# Mutating a minibinder against a phage gp6-like head-tail connector protein

The target, a phage gp6-like head-tail connector protein: MKVSELTLPVIANYCRIMDDDVSDSENLSLEAMKIAAISYARSYTGLSDLEMERHEDITIAILTLIADMYDNRSMIVDKNNVNRTAEIILSMHAKNLLPGGASDGN

The starting binder, 70 residues long: QESEDRRERLRKAIFRKFFKEFQENARPLFEAFEEEQRKNENGGELSEDEKKLIKFYNSMKEAYEELEKQ

Here is the predicted structure of the unmutated complex.
Amino acid sequence: MKVSELTLPVIANYCRIMDDDVSDSENLSLEAMKIAAISYARSYTGLSDLEMERHEDITIAILTLIADMYDNRSMIVDKNNVNRTAEIILSMHAKNLLPGGASDGN
Amino acid sequence: QESEDRRERLRKAIFRKFFKEFQENARPLFEAFEEEQRKNENGGELSEDEKKLIKFYNSMKEAYEELEKQ
């Protein structure tokens, strides 16, 4: 499954929203979490959306982040969170995490 | 040790970049959040889903503000 195929019903199913109708407000929450997870993956890897489409494991990392945000209603900031799977996947694709490459002129 | 310190600084930089990108990409949703918050502060009743949405937004904002204290 590709990042572009992440529809709200797909995300809701992954977050275990199975017994309730998804309200307009809950759809807004899922959309915000989707935007946040995709933004995080893009910022972590330095990849374009097109490049992320080529790696279906990035889609799994994004879904894992969304599920964590949905369950916790909070942000993953550091290693305190249990989302090692998402970080492992994203680090395997990161273009800009090299020590020399991380110094962006400042 | 130094490797871990460098990774931690990188994670902070990634989070700052992420949060700015998130705010811009979610601008229509943020505007909807603020409008619902304004209505509710004036005595409107929030649904449980709206409360969860506000909690998520505030959690993200607090995480960003905590990083900026450094």
């Amino acid at each position: 499954m590709k990042v572009s195929e992440l529809t709200l019903p797909v995300i809701a199913n992954y977050c275990r929203i199975m017994d309730d109708d998804v309200s307009d407000s809950e759809n807004l929450s899922l959309e915000a979490m989707k935007i946040a997870a995709i933004s995080y993956a893009r910022s972590y890897t330095g990849l374009s959306d097109l490049e992320m489409e080529r790696h279906e494991d990035i889609t799994i990392a994004i879904l894992t982040l969304i599920a964590d945000m949905y369950d916790n209603r909070s942000m993953i900031v550091d290693k305190n969170n249990v989302n090692r799977t998402a970080e492992i996947i994203l680090s395997m694709h990161a273009k800009n995490l090299l020590p020399g490459g991380a110094s962006d002129g400042n | 040790q130094e490797s871990e310190d460098r990774r931690e600084r990188l994670r902070k930089a990634i989070f700052r970049k992420f949060f700015k990108e998130f705010q811009e990409n979610a601008r229509p949703l943020f505007e909807a959040f603020e409008e619902e918050q304004r209505k509710n502060e004036n005595g409107g009743e929030l649904s449980e889903d709206e409360k969860k949405l506000i909690k998520f937004y505030n959690s993200m904002k607090e995480a960003y503000e905590e990083l900026e204290k450094q």

The site centres on a largely nonpolar surface formed by the target's Leu28, Ala32, Met33, Ile35, Ala36, Tyr40, Met69 and Met75. Around it lie charged target residues, including Glu26, Arg42, Arg73 and Glu87. The binder meets it with two helices, the first presenting Ile14, Phe18, Phe22 and Leu29, and the second Leu53, Phe56 and Met60.

All structures and binding outcomes here are computed predictions, not assay results. Each round mutates the baseline, meaning the best design so far.

## Round 1: Phe15Met/Phe22Tyr/Phe56Ile

Binder Phe15 grazes target Ile76, Phe22 covers target Ala32, Ile35 and Ala36, and Phe56 sits against target Ala32, Met33, Met69 and Arg73. Would this variant be preferred over the baseline?

No, the baseline is predicted to bind far better. The variant has no reliable pose. A hydroxyl on a nonpolar patch or the loss of a large ring could be responsible, but the mutations are not separated.

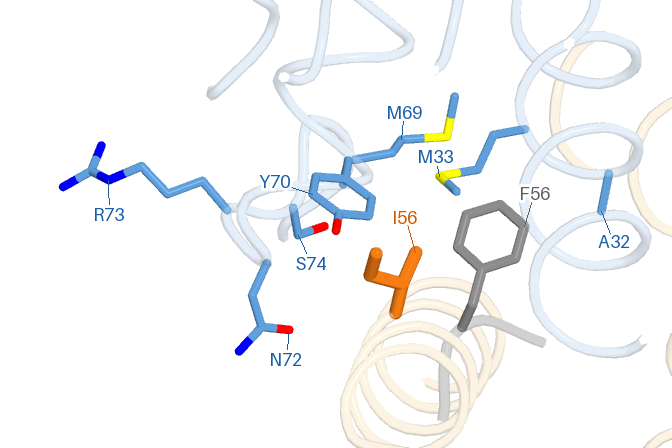
Phe56Ile near target Ala32, Met33, Met69 and Arg73, with the old side chain gray, the new one orange and target residues blue. Each close-up shows one of several predicted models, with close polar atoms joined by dashes; the text goes by what most predictions agree on, which may be fewer bonds.

## Round 2: Phe18Met/Lys52Arg

Binder Phe18 contacts target Ala36, Ser39, Tyr40 and Met75, while Lys52 in helix 2 lies against the target's similarly charged Arg73. Does this pair improve or worsen binding?

It improves predicted binding and becomes the baseline. Met18 keeps the same partners. Arg52 remains beside target Arg73 but adds a salt bridge to target Glu26. That bridge may help, as may methionine's flexibility.

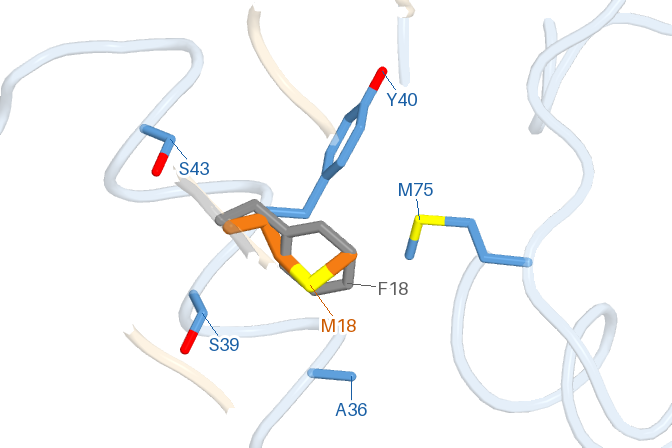
Phe18Met among target Ala36, Ser39, Tyr40 and Met75.

## Round 3: Leu10Arg/Arg52Lys/Ile54Leu

Binder Arg52 pairs with target Glu26, whereas Leu10 and Ile54 have no lasting contacts in this baseline. Would these mutations hurt the binder's grip?

Yes, they are predicted to weaken it greatly, and the binder cannot be placed with confidence. Losing the salt bridge may contribute, though the other mutations could also matter.

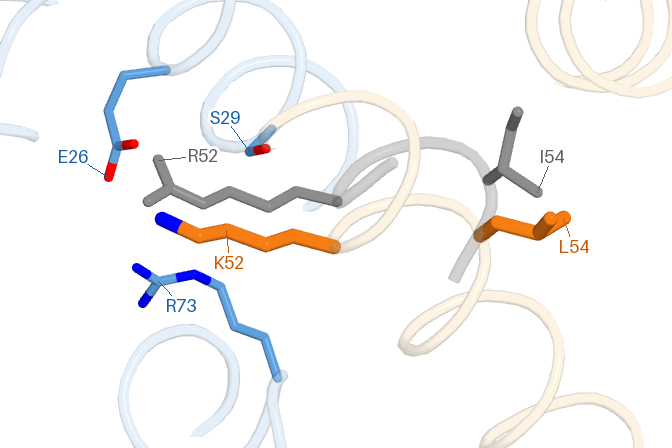
Arg52Lys and Ile54Leu, with target Glu26, Ser29 and Arg73.

## Round 4: Lys17Tyr

Binder Lys17, in helix 1, rests on target Ser43. Is binding diminished with tyrosine here?

Yes, predicted binding falls sharply, and no dependable pose emerges. A bulky ring may not fit where a slender, flexible lysine does.

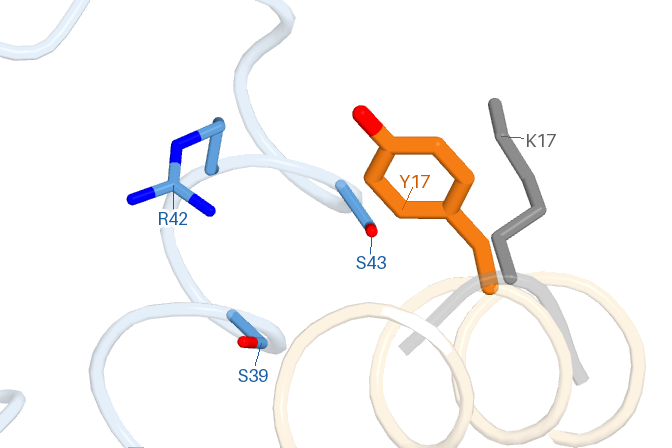
Lys17Tyr laid onto the earlier design's pose, beside target Ser39, Arg42 and Ser43.

## Round 5: Arg6Glu

Binder Arg6, early in helix 1, only brushes target Pro99 and Gly100. Does the Arg6Glu variant outperform the baseline?

No, they are predicted to perform alike, so the baseline stays. Glu6 makes no persistent contact, which suggests that charge matters little at this peripheral position.

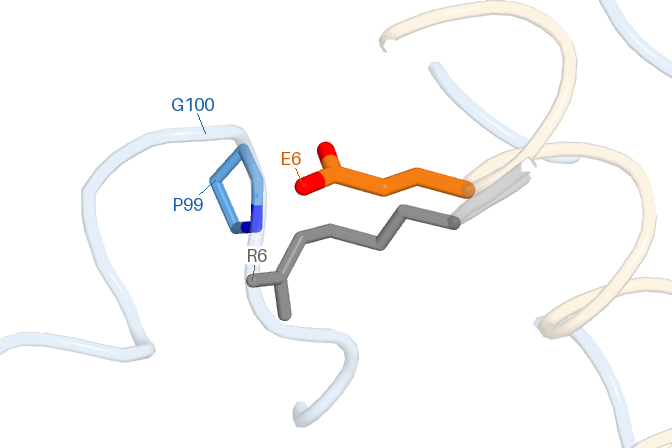
Arg6Glu, with target Pro99 and Gly100.

## Round 6: Arg6Tyr/Phe22Val

Binder Arg6 skims target Pro99 and Gly100, while Phe22 lies centrally on target Ala32, Ile35 and Ala36. Would this variant be the better choice for engaging the target?

No, the baseline is expected to bind better. Tyr6 settles on target Pro99, but the pose shifts, and both Val22 and binder Phe56 lose target Ala32. Valine is probably too small to replace the ring.

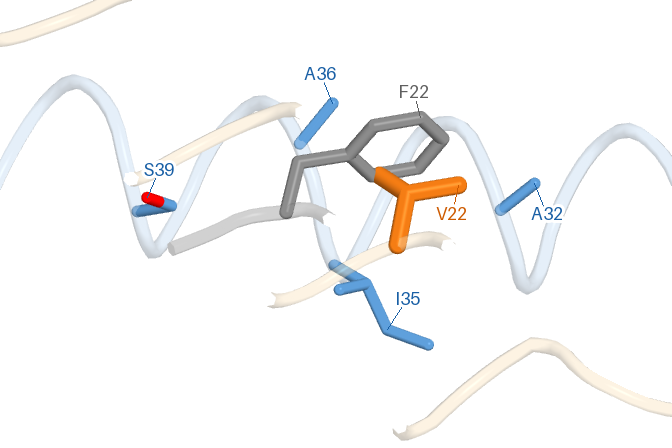
Phe22Val opposite target Ala32, Ile35 and Ala36.

## Round 7: Leu53Gln

Binder Leu53, in helix 2, leans on target Leu28 and Ser29. Does glutamine improve or worsen binding?

It greatly worsens predicted binding, leaving no trustworthy pose. A polar amide likely makes a poor partner for the target's leucine.

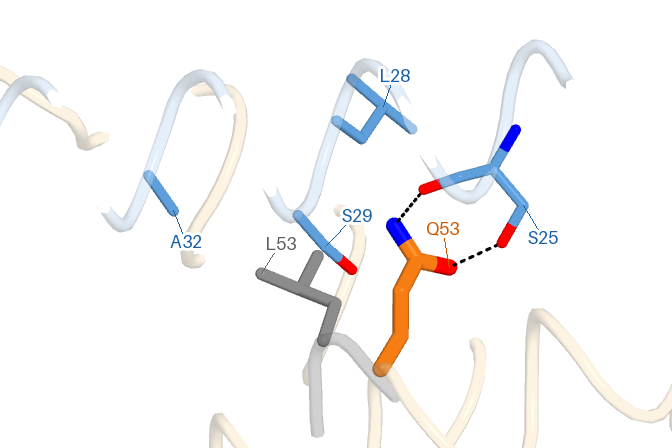
Leu53Gln near target Leu28, Ser29 and Ala32.

## Round 8: Glu8Ile/Ile14Glu/Met18Gln

Binder Glu8 just reaches target Lys79. Ile14 contacts target Tyr40, Ser43 and Tyr44, and Met18 target Ala36, Ser39, Tyr40 and Met75. Would these mutations loosen the binder's hold?

Yes, modelled binding is far weaker, with no clear placement. Putting a charge and an amide into hydrophobic positions is the likely cost, although neither is tested alone.

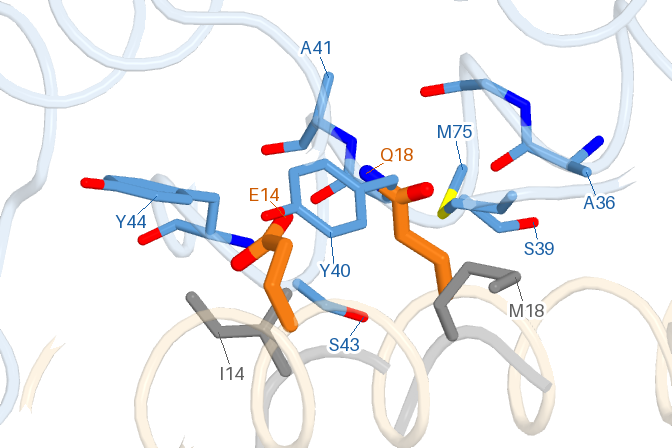
Met18Gln and Ile14Glu laid onto the earlier design's pose, with target Ala36, Tyr40, Tyr44 and Met75.

## Round 9: Leu29His

Binder Leu29, in helix 1, touches target Leu28, Glu31 and Ala32. Is binding diminished in the Leu29His variant?

Yes, it is predicted to be much diminished, and the pose is uncertain. Histidine's flat, polar ring probably suits this patch less well than an aliphatic side chain.

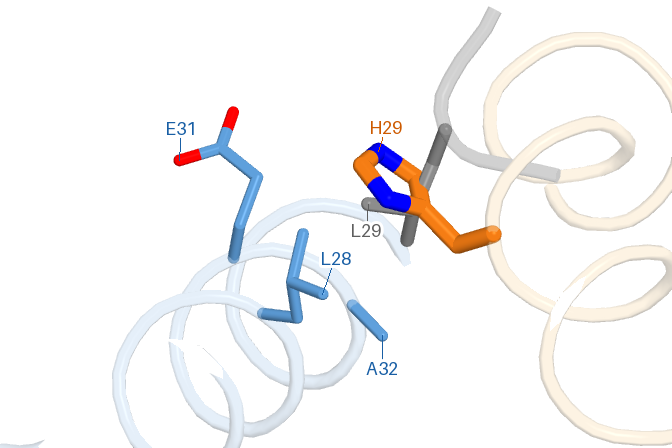
Leu29His beside target Leu28, Glu31 and Ala32.

## Round 10: Arg6Ser/Arg7His/Asp49Leu

Binder Arg6 and Arg7 make little or no contact. Asp49, in helix 2, hydrogen-bonds to target Ser23 and sits against the target's negative Glu26. Does this variant outperform the baseline?

No, it is predicted to underperform by a wide margin and has no convincing pose. Leucine removes a possible repulsion, but losing a polar side chain at this polar edge may cost more. The arginine mutations could share the blame.

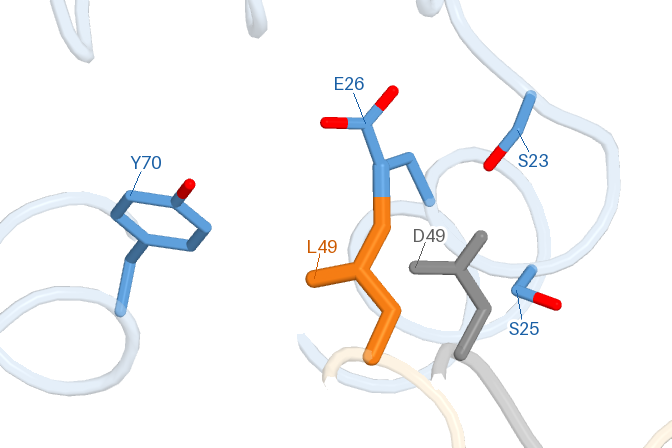
Asp49Leu near target Ser23, Ser25 and Glu26.

## Round 11: Asn25Asp

Binder Asn25, in helix 1, lightly touches target Ile35, Ser39 and Arg42. Would the Asn25Asp variant be preferred over the baseline?

Yes, it is predicted to bind better and is carried forward. Its contacts are unchanged and do not explain the gain, though attraction to the target's positive Arg42 is plausible.

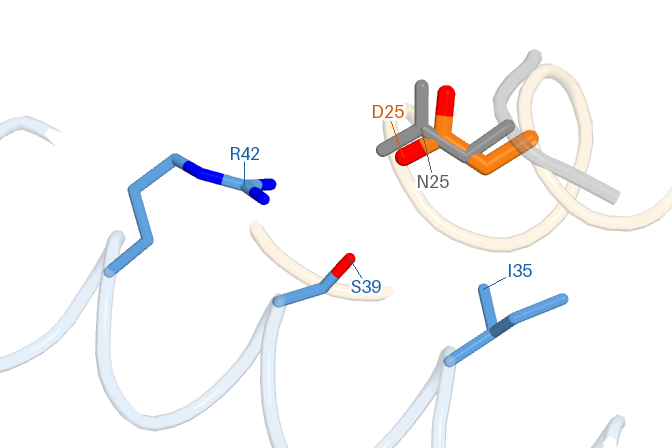
Asn25Asp, with target Ile35, Ser39 and Arg42.

## Round 12: Lys17Gly/Ala63Arg

Binder Lys17 lies on target Ser43, and Ala63 in helix 2 has no regular partner. Does this pair improve or worsen binding?

It severely worsens computed binding. Arg63 gains a salt bridge to target Asp78 and binder Ile14 a backbone hydrogen bond to target Ser43, but Gly17 hardly reaches that serine. Lost packing and glycine's tendency to destabilize helices may outweigh the gains.

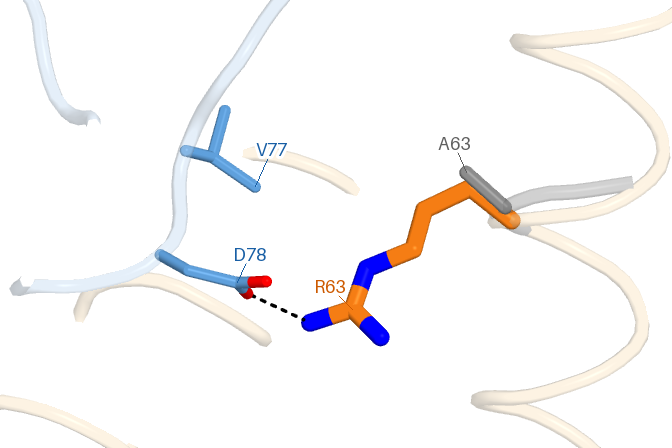
Ala63Arg beside target Val77 and Asp78.

## Round 13: Ala26Val/Leu29Val

Binder Ala26 meets target Ile35, and Leu29 meets target Leu28, Glu31 and Ala32. Would two valines hurt the grip?

No, binding is expected to hold steady, and the baseline is retained. Val26 now contacts target Ala32, which Val29 and binder Phe22 give up. Growth at one position may offset shrinkage at the other while keeping the surface nonpolar.

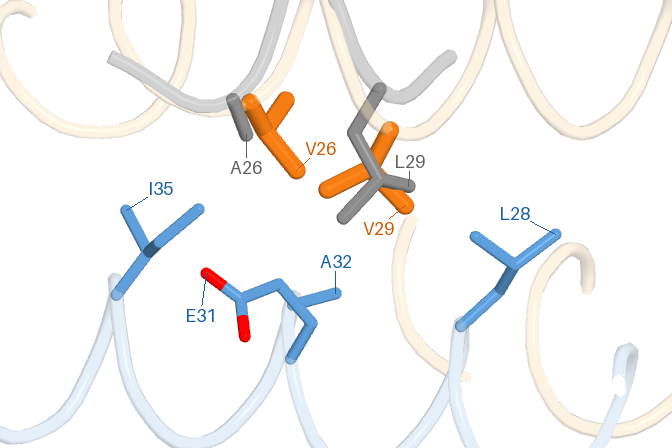
Leu29Val and Ala26Val facing target Leu28, Glu31, Ala32 and Ile35.

## Round 14: Arg11His/Lys12Arg/Arg52Lys

Binder Arg11 touches target Val82 and pairs with target Glu87, Arg52 pairs with target Glu26, and Lys12 has no stable contact. Is binding diminished in this variant?

Yes, predicted binding is diminished. His11 keeps target Val82 and hydrogen-bonds to target Tyr40, while Arg12 stays unengaged. Both salt bridges disappear, which probably explains the decline.

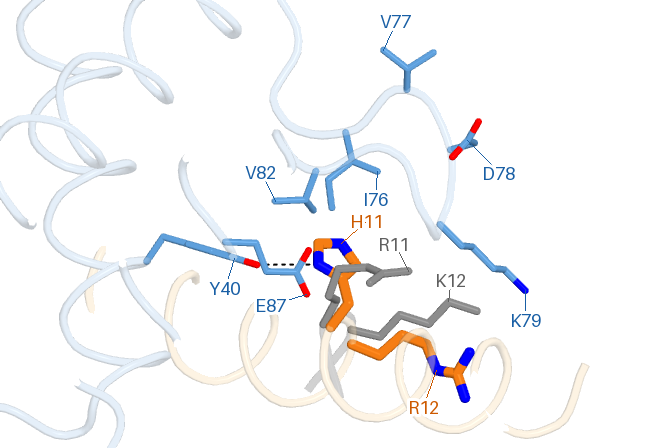
Arg11His and Lys12Arg, with target Tyr40, Val82 and Glu87.

## Round 15: Arg6Glu/Leu10Arg/Ala13Arg

In the binder's first helix, Arg6 grazes target Pro99, Leu10 grazes target Leu98, and Ala13 has no lasting contact. Does this variant outperform the baseline?

Yes, it is predicted to bind better and becomes the baseline. Arg10 hydrogen-bonds to target Tyr44 and lies against both that ring and target Leu97. Glu6 and Arg13 find no steady partners, while binder Asp49 moves away from target Glu26.

Arg10 looks the likeliest contributor, since Arg6Glu alone is neutral in round 5. However, it is never isolated, and it does not rescue the combination in round 3.

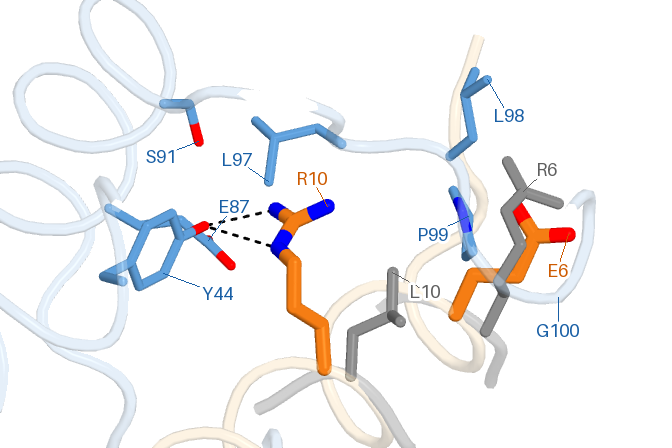
Leu10Arg and Arg6Glu, with target Tyr44, Leu97, Leu98 and Pro99.

## Round 16: Arg11His/Ser59Gly

Binder Arg11 bridges to target Glu87, touches target Val82 and hydrogen-bonds to the backbone of target Val77. Binder Ser59 bonds to the backbone of target Arg73. Would this variant be preferred?

No, the baseline is predicted to bind better. His11 hydrogen-bonds to target Tyr40 and Glu87 but lacks the salt bridge, and Gly59 holds no contact. Histidine's shorter reach and mostly neutral charge may matter, as may glycine's flexibility.

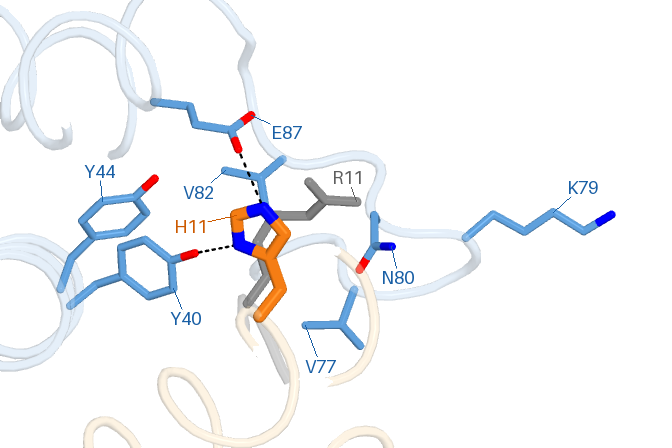
Arg11His among target Tyr40, Val77, Asn80 and Glu87.

## Round 17: Pro28His

Binder Pro28 sits within helix 1 without consistently touching the target. Does histidine improve or worsen binding?

It makes predicted binding far worse. His28 gains a hydrogen bond to target Glu31, but binder Arg11 and Glu21 lose theirs to target Val77 and Ser39, respectively. Proline may set a bend that aligns these distant contacts.

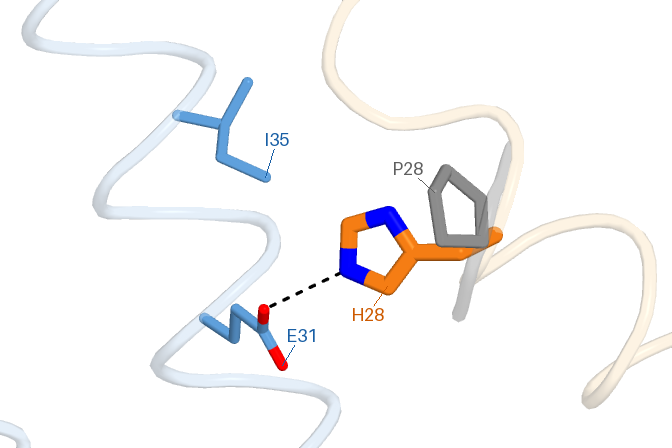
Pro28His near target Glu31 and Ile35.

## Round 18: Ile14Ala/Phe56Asn

Binder Ile14 rests on target Tyr40, Ser43 and Tyr44, while Phe56 nestles among target Ala32, Met33, Met69, Arg73 and Ser74. Would this pair hurt the grip?

Yes, it is predicted to weaken binding greatly, and the pose shifts. Ala14 keeps the same neighbours, while Asn56 trades the ring's contacts for target Asn72 and hydrogen bonds to the backbone of target Met69 and Tyr70. Both mutations probably sacrifice hydrophobic burial.

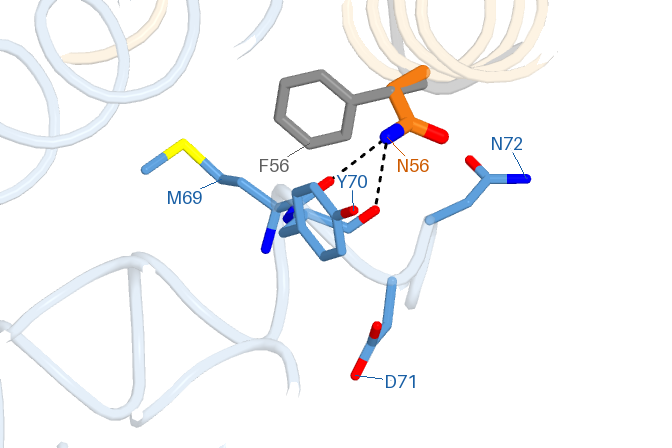
Phe56Asn with the old binder laid onto the new pose, beside target Met69, Tyr70 and Asn72.

## The best design and what this target wants

The best design comes from round 15. It carries Arg6Glu/Leu10Arg/Ala13Arg/Phe18Met/Asn25Asp/Lys52Arg, has a confidently modelled interface, and is predicted to bind far better than the start.

Its sequence: QESEDERERRRKRIFRKMFKEFQEDARPLFEAFEEEQRKNENGGELSEDEKRLIKFYNSMKEAYEELEKQ

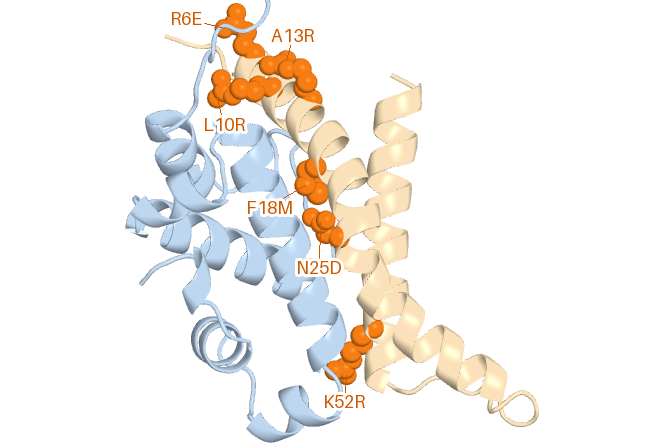
The final complex, with the target pale blue, the binder pale orange and side chains that differ from the start as orange spheres.

The predictions favor a nonpolar core on the binder: Phe22 and Phe56 around target Ala32, Ile14 and Met18 against target Tyr40, Leu53 on target Leu28, and an aliphatic residue at position 29.

Around that core, they favor long, positive side chains, with binder Arg11 reaching target Glu87, Arg52 reaching target Glu26 and, less certainly, Arg10 lying on target Tyr44. Near target Arg42, which already pairs with binder Glu21, they prefer aspartate to asparagine at binder position 25. Binder Asp49 and Ser59 supply hydrogen bonds to the target's backbone.

They argue against polar or much smaller residues in the core, glycine in the helices, and replacing binder Lys17 or Pro28, although several of these lessons rest on combined mutations. A new hydrogen bond or salt bridge does not ensure better predicted binding when existing packing or alignment is lost.